# Fitting a nanobody to NADH-quinone reductase subunit F

The site on Na(+)-translocating NADH-quinone reductase subunit F posed a mixed chemical problem. Its strands and a neighboring helix offered leucines, valines and phenylalanines to cover, but among them lay charged side chains and backbone groups that needed either water or a polar partner.

In each trial, a variant of a nanobody was ranked against the incumbent, the best design up to that point. Every structure and outcome here was computed, and none was measured.

Target sequence: MGEKLTKQELHNLAMNIVGKQLEADGYEFLGVNSKLKTDPQFVALKSKVLHFVIVRAVSYPQDAQAYDPVLMNVIKEHADKFEAKTYYAGVGLGHGSDYGKPVLKDEDYTLVYKGLQEIL

Starting nanobody: EVQLVESGGGVVQPGGSLRLSCAASGFTLSSYIMYWYRQAAGIERELIARIFRKGETDYVDSVKGRFTISRDNSENTMYLQMNSLRAEDTGLYYCAKASVTELGLVLSIWGQGTLVTVSS

The predicted pose of the binder on its target:
Amino acid sequence: MGEKLTKQELHNLAMNIVGKQLEADGYEFLGVNSKLKTDPQFVALKSKVLHFVIVRAVSYPQDAQAYDPVLMNVIKEHADKFEAKTYYAGVGLGHGSDYGKPVLKDEDYTLVYKGLQEIL
Amino acid sequence: EVQLVESGGGVVQPGGSLRLSCAASGFTLSSYIMYWYRQAAGIERELIARIFRKGETDYVDSVKGRFTISRDNSENTMYLQMNSLRAEDTGLYYCAKASVTELGLVLSIWGQGTLVTVSS
Repeated sequence: MGEKLTKQELHNLAMNIVGKQLEADGYEFLGVNSKLKTDPQFVALKSKVLHFVIVRAVSYPQDAQAYDPVLMNVIKEHADKFEAKTYYAGVGLGHGSDYGKPVLKDEDYTLVYKGLQEIL
Repeated sequence: EVQLVESGGGVVQPGGSLRLSCAASGFTLSSYIMYWYRQAAGIERELIARIFRKGETDYVDSVKGRFTISRDNSENTMYLQMNSLRAEDTGLYYCAKASVTELGLVLSIWGQGTLVTVSS
């Protein structure tokens, strides 16, 4: 059995998944922050819209689209001062075959990512 | 020495025009998102316009069509052309530099402001 990913490694994996999609979608990255317990993870620009993107790694099968509305509103209030919009990017990650087991280094894993959700 | 200096404010009649300047020293202005804010007496500063690193511009609705932000990179100076001025445009006008931080963005450097008075 391979070594399980740490919290920081899971966070980095989720950020890489989101960041690759943002890059593919033509976003200009202004800032990237992988430090746990700080937000946002990305400040990115597309079509004159500044995006504050908050990334969370969520254990599949938990609902990756469910976010903490209190935290997200605090971040949105700050972003609004810059005419920036706030987005949640929930990334569902799970063991490849048994969701009771942790995600393991160098092994296949279940991935669910449905894109950005704007915080209104 | 990092500095922003606004100039070009003055007294003007309604319908008149003014051109404000924001001269930057100690950094390259085109490497950052630059903002224009204004502050009327008793009111919080409000964002009115911004210019992105690649030169795209964006405006709040109350000034669209009347105000134009521009940049002269050889002079390291940003401008705000204000046309069709109204009494409600009266206020202290600031330019500001946005910096990327672990909190997303911060307005890290402000000028001292230049006063615009629109009165008959």

Numbering runs sequentially along each chain and follows no antibody scheme.

## CDR2 and CDR3 around the target's Phe82

Trial 1 changed the binder's arginine 50 to phenylalanine. This CDR2 arginine had hydrogen-bonded to the target backbone at Lys48, Phe82 and Glu83. The variant was a much poorer predicted binder, with no reliable placement on the target, probably because a phenyl ring could supply none of those bonds.

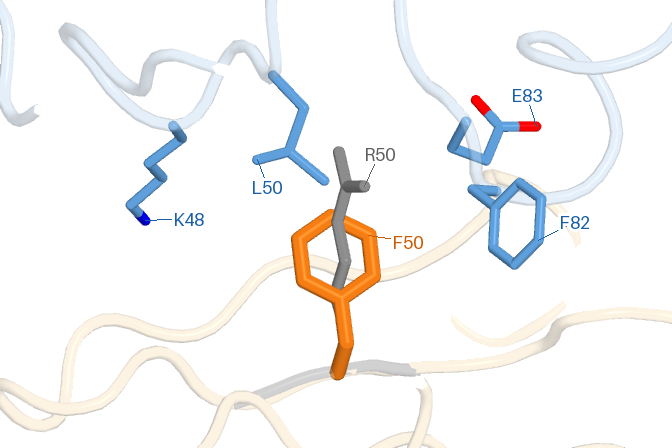
Arginine 50 (old side chain, gray) to phenylalanine (new, orange), overlaid on the earlier pose near target Lys48, Phe82 and Glu83 (blue). The close-ups each come from a single predicted structure, whose polar contacts are dashed; the description keeps to bonds found in a majority of the models.

Trial 2 made two CDR3 mutations, threonine 101 to alanine and leucine 107 to asparagine. Thr101 had lacked a steady contact, while Leu107 had rested on the target's Phe82. The calculation strongly disfavored the pair. No dependable complex emerged, so contacts could not explain why.

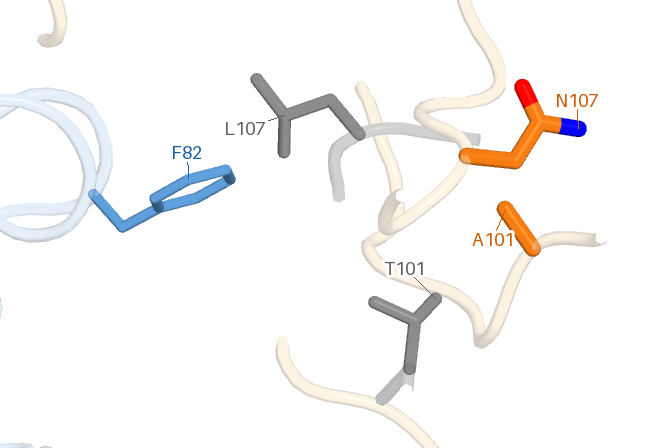
Threonine 101 to alanine and leucine 107 to asparagine, overlaid on the earlier pose with target Phe82.

Trial 3 altered that Phe82 contact alone, taking leucine 107 to proline. Predicted binding was much poorer, and the docking became uncertain. Proline restricts the backbone and may have distorted the loop.

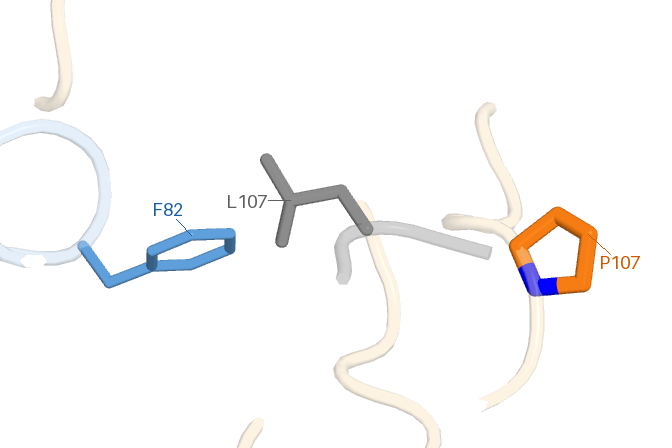
Leucine 107 to proline, overlaid on the earlier pose beside target Phe82.

Trial 4 changed lysine 54 to tyrosine in CDR2, where the lysine had only grazed the target's Glu28. This was strongly disfavored and left the binding mode unresolved. A positive charge near that glutamate may have mattered more than the light contact suggested.

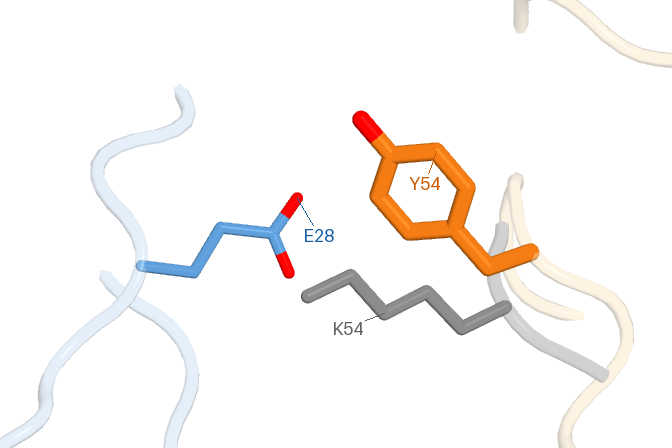
Lysine 54 to tyrosine, beside target Glu28.

Trial 5 combined leucine 105 to aspartate with leucine 107 to proline. Both leucines had touched the target's Phe82, and Leu105 had also met its Val43 and Phe52 and made a backbone hydrogen bond to its His78. The result was a much poorer predicted binder that could not be placed reliably. Burying a carboxylate would be costly, though the proline alone had already caused a large drop.

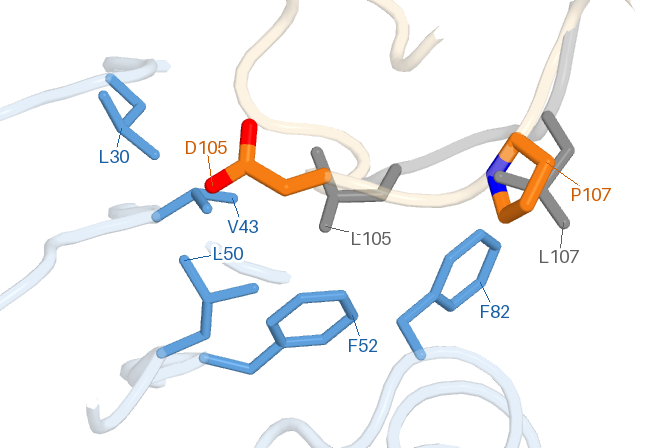
Leucine 105 to aspartate and leucine 107 to proline, overlaid on the earlier pose near target Val43, Phe52 and Phe82.

Trial 6 changed the binder's own phenylalanine 52 to proline, along with glycine 104 to aspartate. The CDR2 ring had lain against target Leu45, Lys48 and Leu50, and the CDR3 glycine had brushed target Pro40, Val43 and Phe52. Strongly disfavored, the variant had no clear bound position. Either the lost ring or the new charge among nonpolar residues could have been responsible.

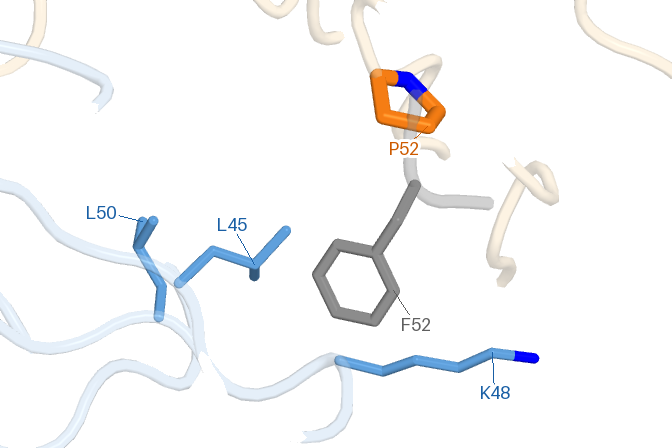
Binder phenylalanine 52 to proline, near target Leu45, Lys48 and Leu50.

Trial 7 took tyrosine 35 to phenylalanine, leucine 105 to proline and leucine 107 to lysine. All three had contacted the target's Phe82, with Tyr35 of CDR1 also hydrogen-bonding to its backbone. The calculation disfavored this heavily and gave no trustworthy complex. Disturbing several partners of one ring was a plausible cause, but the mutations could not be judged separately.

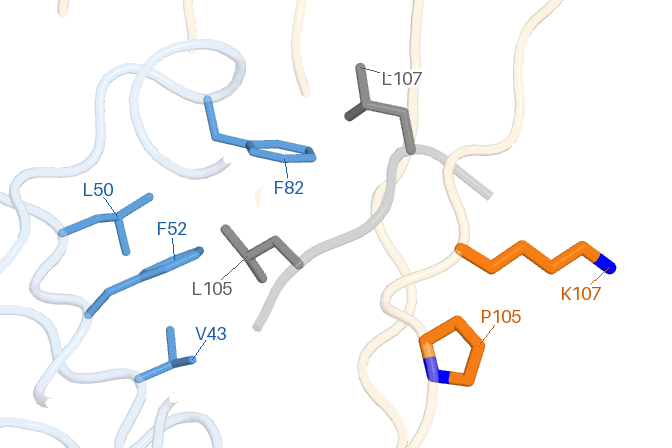
Leucine 105 to proline and leucine 107 to lysine, overlaid on the earlier pose near target Val43, Phe52 and Phe82.

## CDR3 between the target's Asp39 loop and helix

Trial 8 changed threonine 101 to alanine, glutamate 102 to serine and serine 108 to aspartate. Glu102 had skimmed target Asn33, Lys35, Thr38, Asp39 and Pro40, while the other two had no lasting contacts. This was a much better predicted binder and became the incumbent.

Ser102 only grazed Asp39, and Ala101 and Asp108 had no steady partners. Elsewhere, binder Leu103 traded its backbone hydrogen bond to target His78 for one to the backbone of Asp39. Binder Val100 and Arg53 gained packing against target Gly31 and Leu30, respectively, while Arg50 lost its bond to target Lys48. CDR3 seemed to have settled differently, though no single mutation could take the credit.

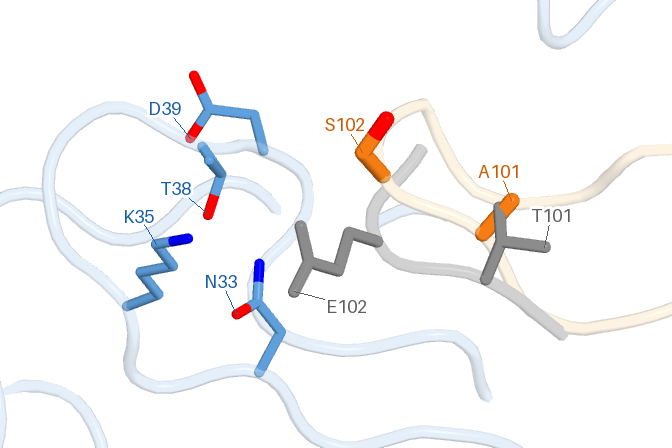
Glutamate 102 to serine and threonine 101 to alanine, near target Asn33, Lys35, Thr38 and Asp39.

Trial 9 took leucine 105 to isoleucine and valine 106 to leucine. Leu105 had contacted target Phe52, His78 and Phe82, and Val106 had just reached Phe82. Predicted binding became much poorer, with no settled pose. Isoleucine's branch near the backbone may have fitted badly, or the larger residue at 106 may have crowded the loop.

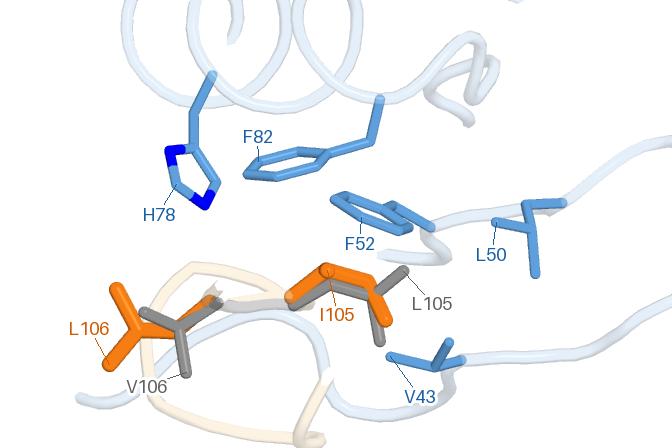
Leucine 105 to isoleucine and valine 106 to leucine, near target Phe52, His78 and Phe82.

## CDR2 and the target's glutamates

Trial 10 changed arginine 53 to serine and aspartate 58 to arginine. Arg53 had formed a salt bridge with target Glu28 and leaned on Leu30, while Asp58 had lightly touched target Lys48. The calculation disfavored the pair. Ser53 hardly reached Glu28, and Arg58 bonded to the backbone of Lys48. Both Arg58 and Arg50 formed salt bridges with target Glu83, but the binder lost its hydrogen bonds from Tyr35 and Arg50 to the backbone there. The new charge pairs apparently did not repay the losses.

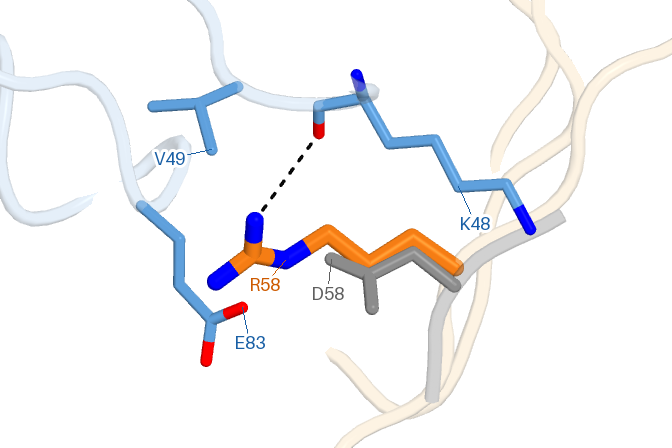
Aspartate 58 to arginine, near target Lys48, Val49 and Glu83.

## The middle of CDR3 and the target helix

Trial 11 changed glycine 104 to aspartate alone, at a position that had brushed target Asp39, Pro40, Val43 and Phe52. It gave a much poorer predicted binder whose placement was uncertain. The space was probably too tight for a side chain, and Asp39 may have repelled another acid.

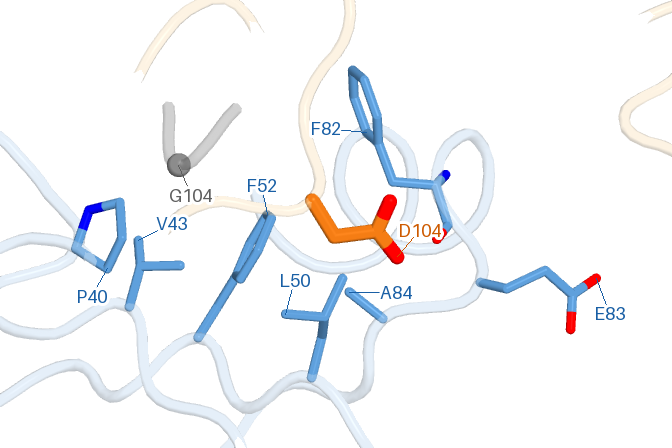
Glycine 104 to aspartate, overlaid on the earlier pose near target Pro40, Val43 and Phe52.

Trial 12 returned serine 102 to glutamate and changed leucine 103 to methionine. The serine had grazed target Asp39, while the leucine had bonded to that residue's backbone and rested on target His78. The calculation favored the variant, and both mutations were carried forward. Glu102 now lay against target Thr38, and Met103 kept the leucine's contacts while adding Val74 and Ile75 on the helix. Methionine's longer, flexible chain plausibly helped, although the glutamate may have contributed.

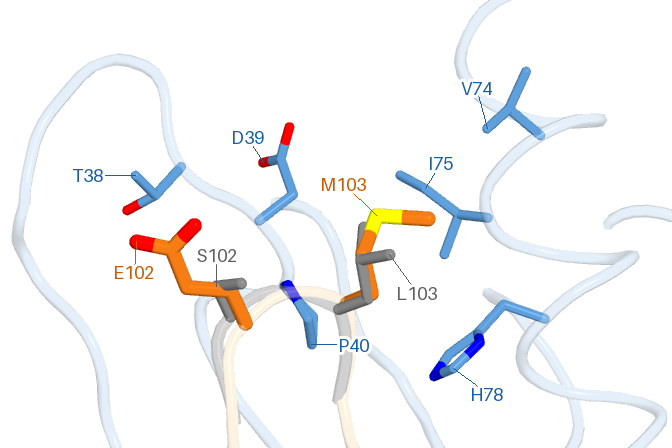
Serine 102 to glutamate and leucine 103 to methionine, near target Thr38, Asp39, Val74, Ile75 and His78.

Trial 13 paired lysine 54 to arginine with methionine 103 to aspartate. Lys54 had by then been pressing against target Glu28, and Met103 against the helix. The pair was strongly disfavored and yielded no reliable complex. Since arginine preserved the charge at 54, the loss of nonpolar packing at 103 was a natural suspect, but it was not isolated.

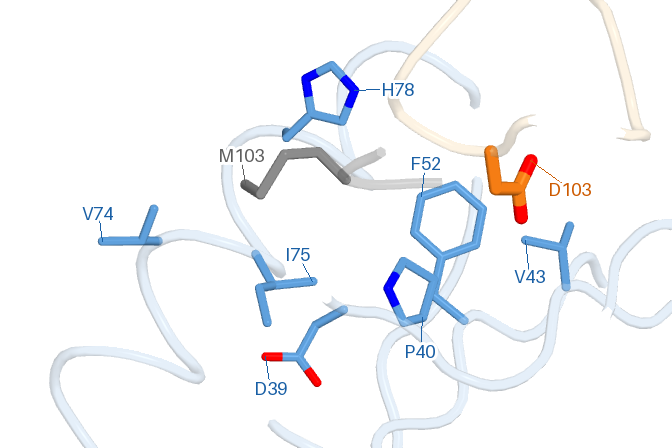
Methionine 103 to aspartate, overlaid on the earlier pose near target Val74, Ile75 and His78.

Trial 14 changed leucine 107 to asparagine, where the leucine had still rested on target Phe82. The result was a better predicted binder and the new incumbent. Asn107 met the same ring, so the contacts did not explain the gain. Both mutations from trial 2 were now present, suggesting that their effect depended on the rest of CDR3.

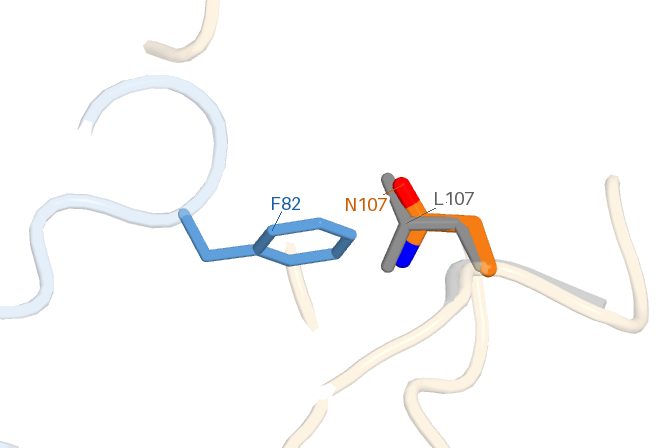
Leucine 107 to asparagine, beside target Phe82.

## The CDRs across the target's strands and loops

Trial 15 took isoleucine 33 to methionine and glycine 104 to tyrosine. Ile33 in CDR1 had touched target Leu50, and Gly104 had sat close to target Pro40 and Val43. The calculation strongly disfavored this variant and left its docking in doubt. A ring at 104 probably did not fit, whatever the methionine contributed.

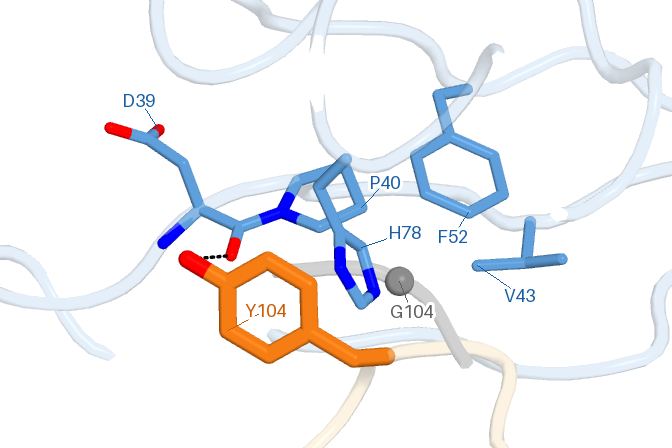
Glycine 104 to tyrosine, near target Asp39, Pro40, Val43 and Phe52.

Trial 16 changed arginine 50 to tyrosine. The arginine had hydrogen-bonded to the backbone of target Phe82 and Glu83 and lain against Glu83. The variant was a poorer predicted binder. Tyr50 kept the packing but neither bond, suggesting, as in trial 1, that an aromatic ring could not replace arginine's multiple donors.

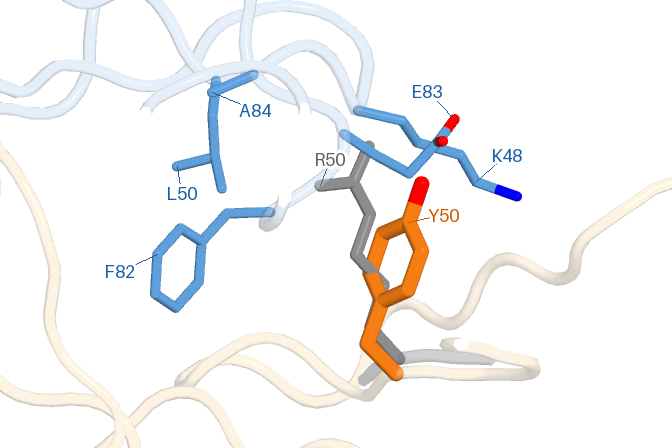
Arginine 50 to tyrosine, near target Lys48, Phe82 and Glu83.

Trial 17 combined glutamate 102 to proline with methionine 103 to aspartate, at positions that had contacted target Thr38, Asp39 and the helix. This was disfavored. Pro102 only skimmed the target loop. Asp103 touched His78 and made a backbone hydrogen bond to it, but gave up Val74, Ile75 and the Asp39 bond, a likely source of the decline. Binder Leu105 regained target Val43, while CDR2 lost a hydrogen bond to target Phe29 and packing against Glu28.

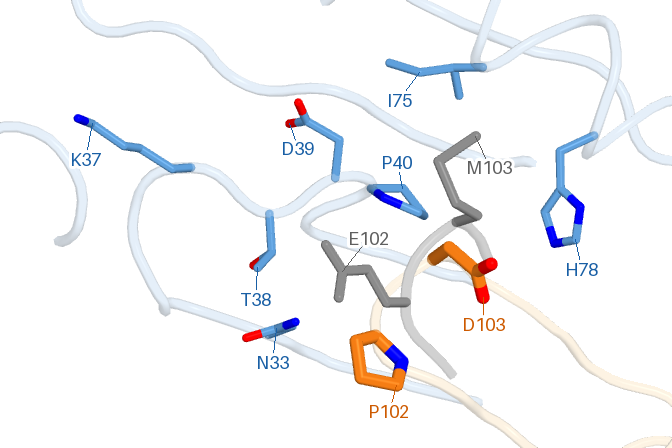
Glutamate 102 to proline and methionine 103 to aspartate, near target Thr38, Asp39, Ile75 and His78.

Trial 18 changed the binder's phenylalanine 52 to isoleucine, arginine 53 to serine and glycine 104 to tryptophan. On the target, the first had met Leu45 and Lys48, the second Glu28, Phe29 and Leu30, and the third had grazed the patch around Pro40. Predicted binding was much poorer, and no convincing pose remained. Crowding at 104 and weakened CDR2 contacts were both plausible causes.

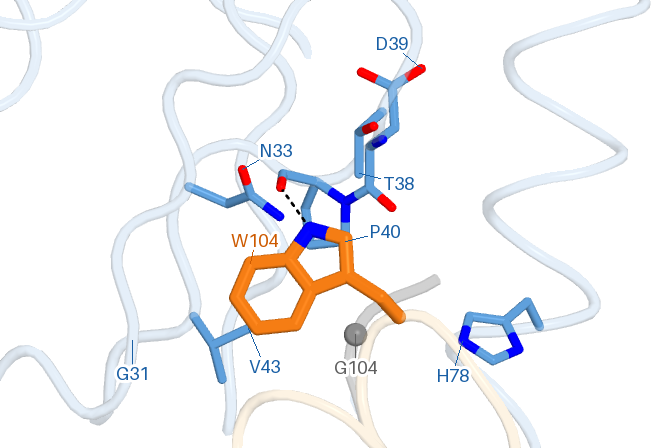
Glycine 104 to tryptophan, near target Asp39, Pro40, Val43 and His78.

Trial 19 took isoleucine 33 to histidine, aspartate 58 to alanine and valine 100 to isoleucine. Ile33 had rested on target Leu50, Asp58 had brushed target Lys48, and Val100 had covered target Leu30 and Gly31. The calculation disfavored the set by a wide margin and could not position it reliably. Added polarity at 33 or bulk at 100 may have spoiled the fit against the strands.

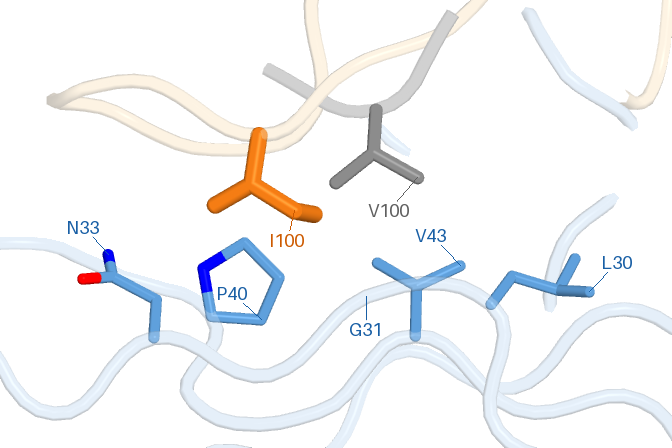
Valine 100 to isoleucine, near target Leu30, Gly31 and Val43.

## The whole interface

The best design was the variant from trial 14, a much better predicted binder than the start, with a confidently modelled interface. It carried threonine 101 to alanine, leucine 103 to methionine, leucine 107 to asparagine and serine 108 to aspartate, all in CDR3.

Its sequence: EVQLVESGGGVVQPGGSLRLSCAASGFTLSSYIMYWYRQAAGIERELIARIFRKGETDYVDSVKGRFTISRDNSENTMYLQMNSLRAEDTGLYYCAKASVAEMGLVNDIWGQGTLVTVSS

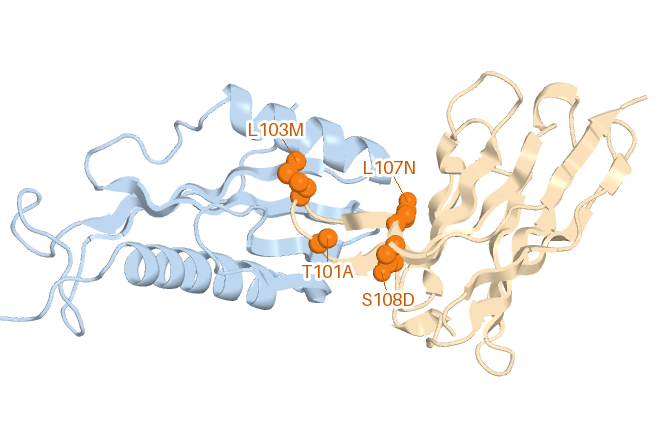
The final complex, with the target pale blue, the binder pale orange and the side chains that differ from the start as orange spheres.

The predictions favored a CDR3 with a flexible nonpolar side chain at 103 against the target helix, a backbone hydrogen bond from that position to target Asp39, glycine at 104, and leucine at 105 against target Phe52 and Phe82. Asparagine suited 107 only in the altered loop. Binder Ile33, Phe52 and Val100 supplied nonpolar cover for the strands, although none was tested alone.

Around that core, the predictions favored arginine at binder position 50, bonding alongside Tyr35 to the target backbone at the end of the helix, and positive side chains at 53 and 54 facing target Glu28. They argued against aromatic rings at 50 or 54, acids at 103 to 105, bulk at 104 and proline at 107.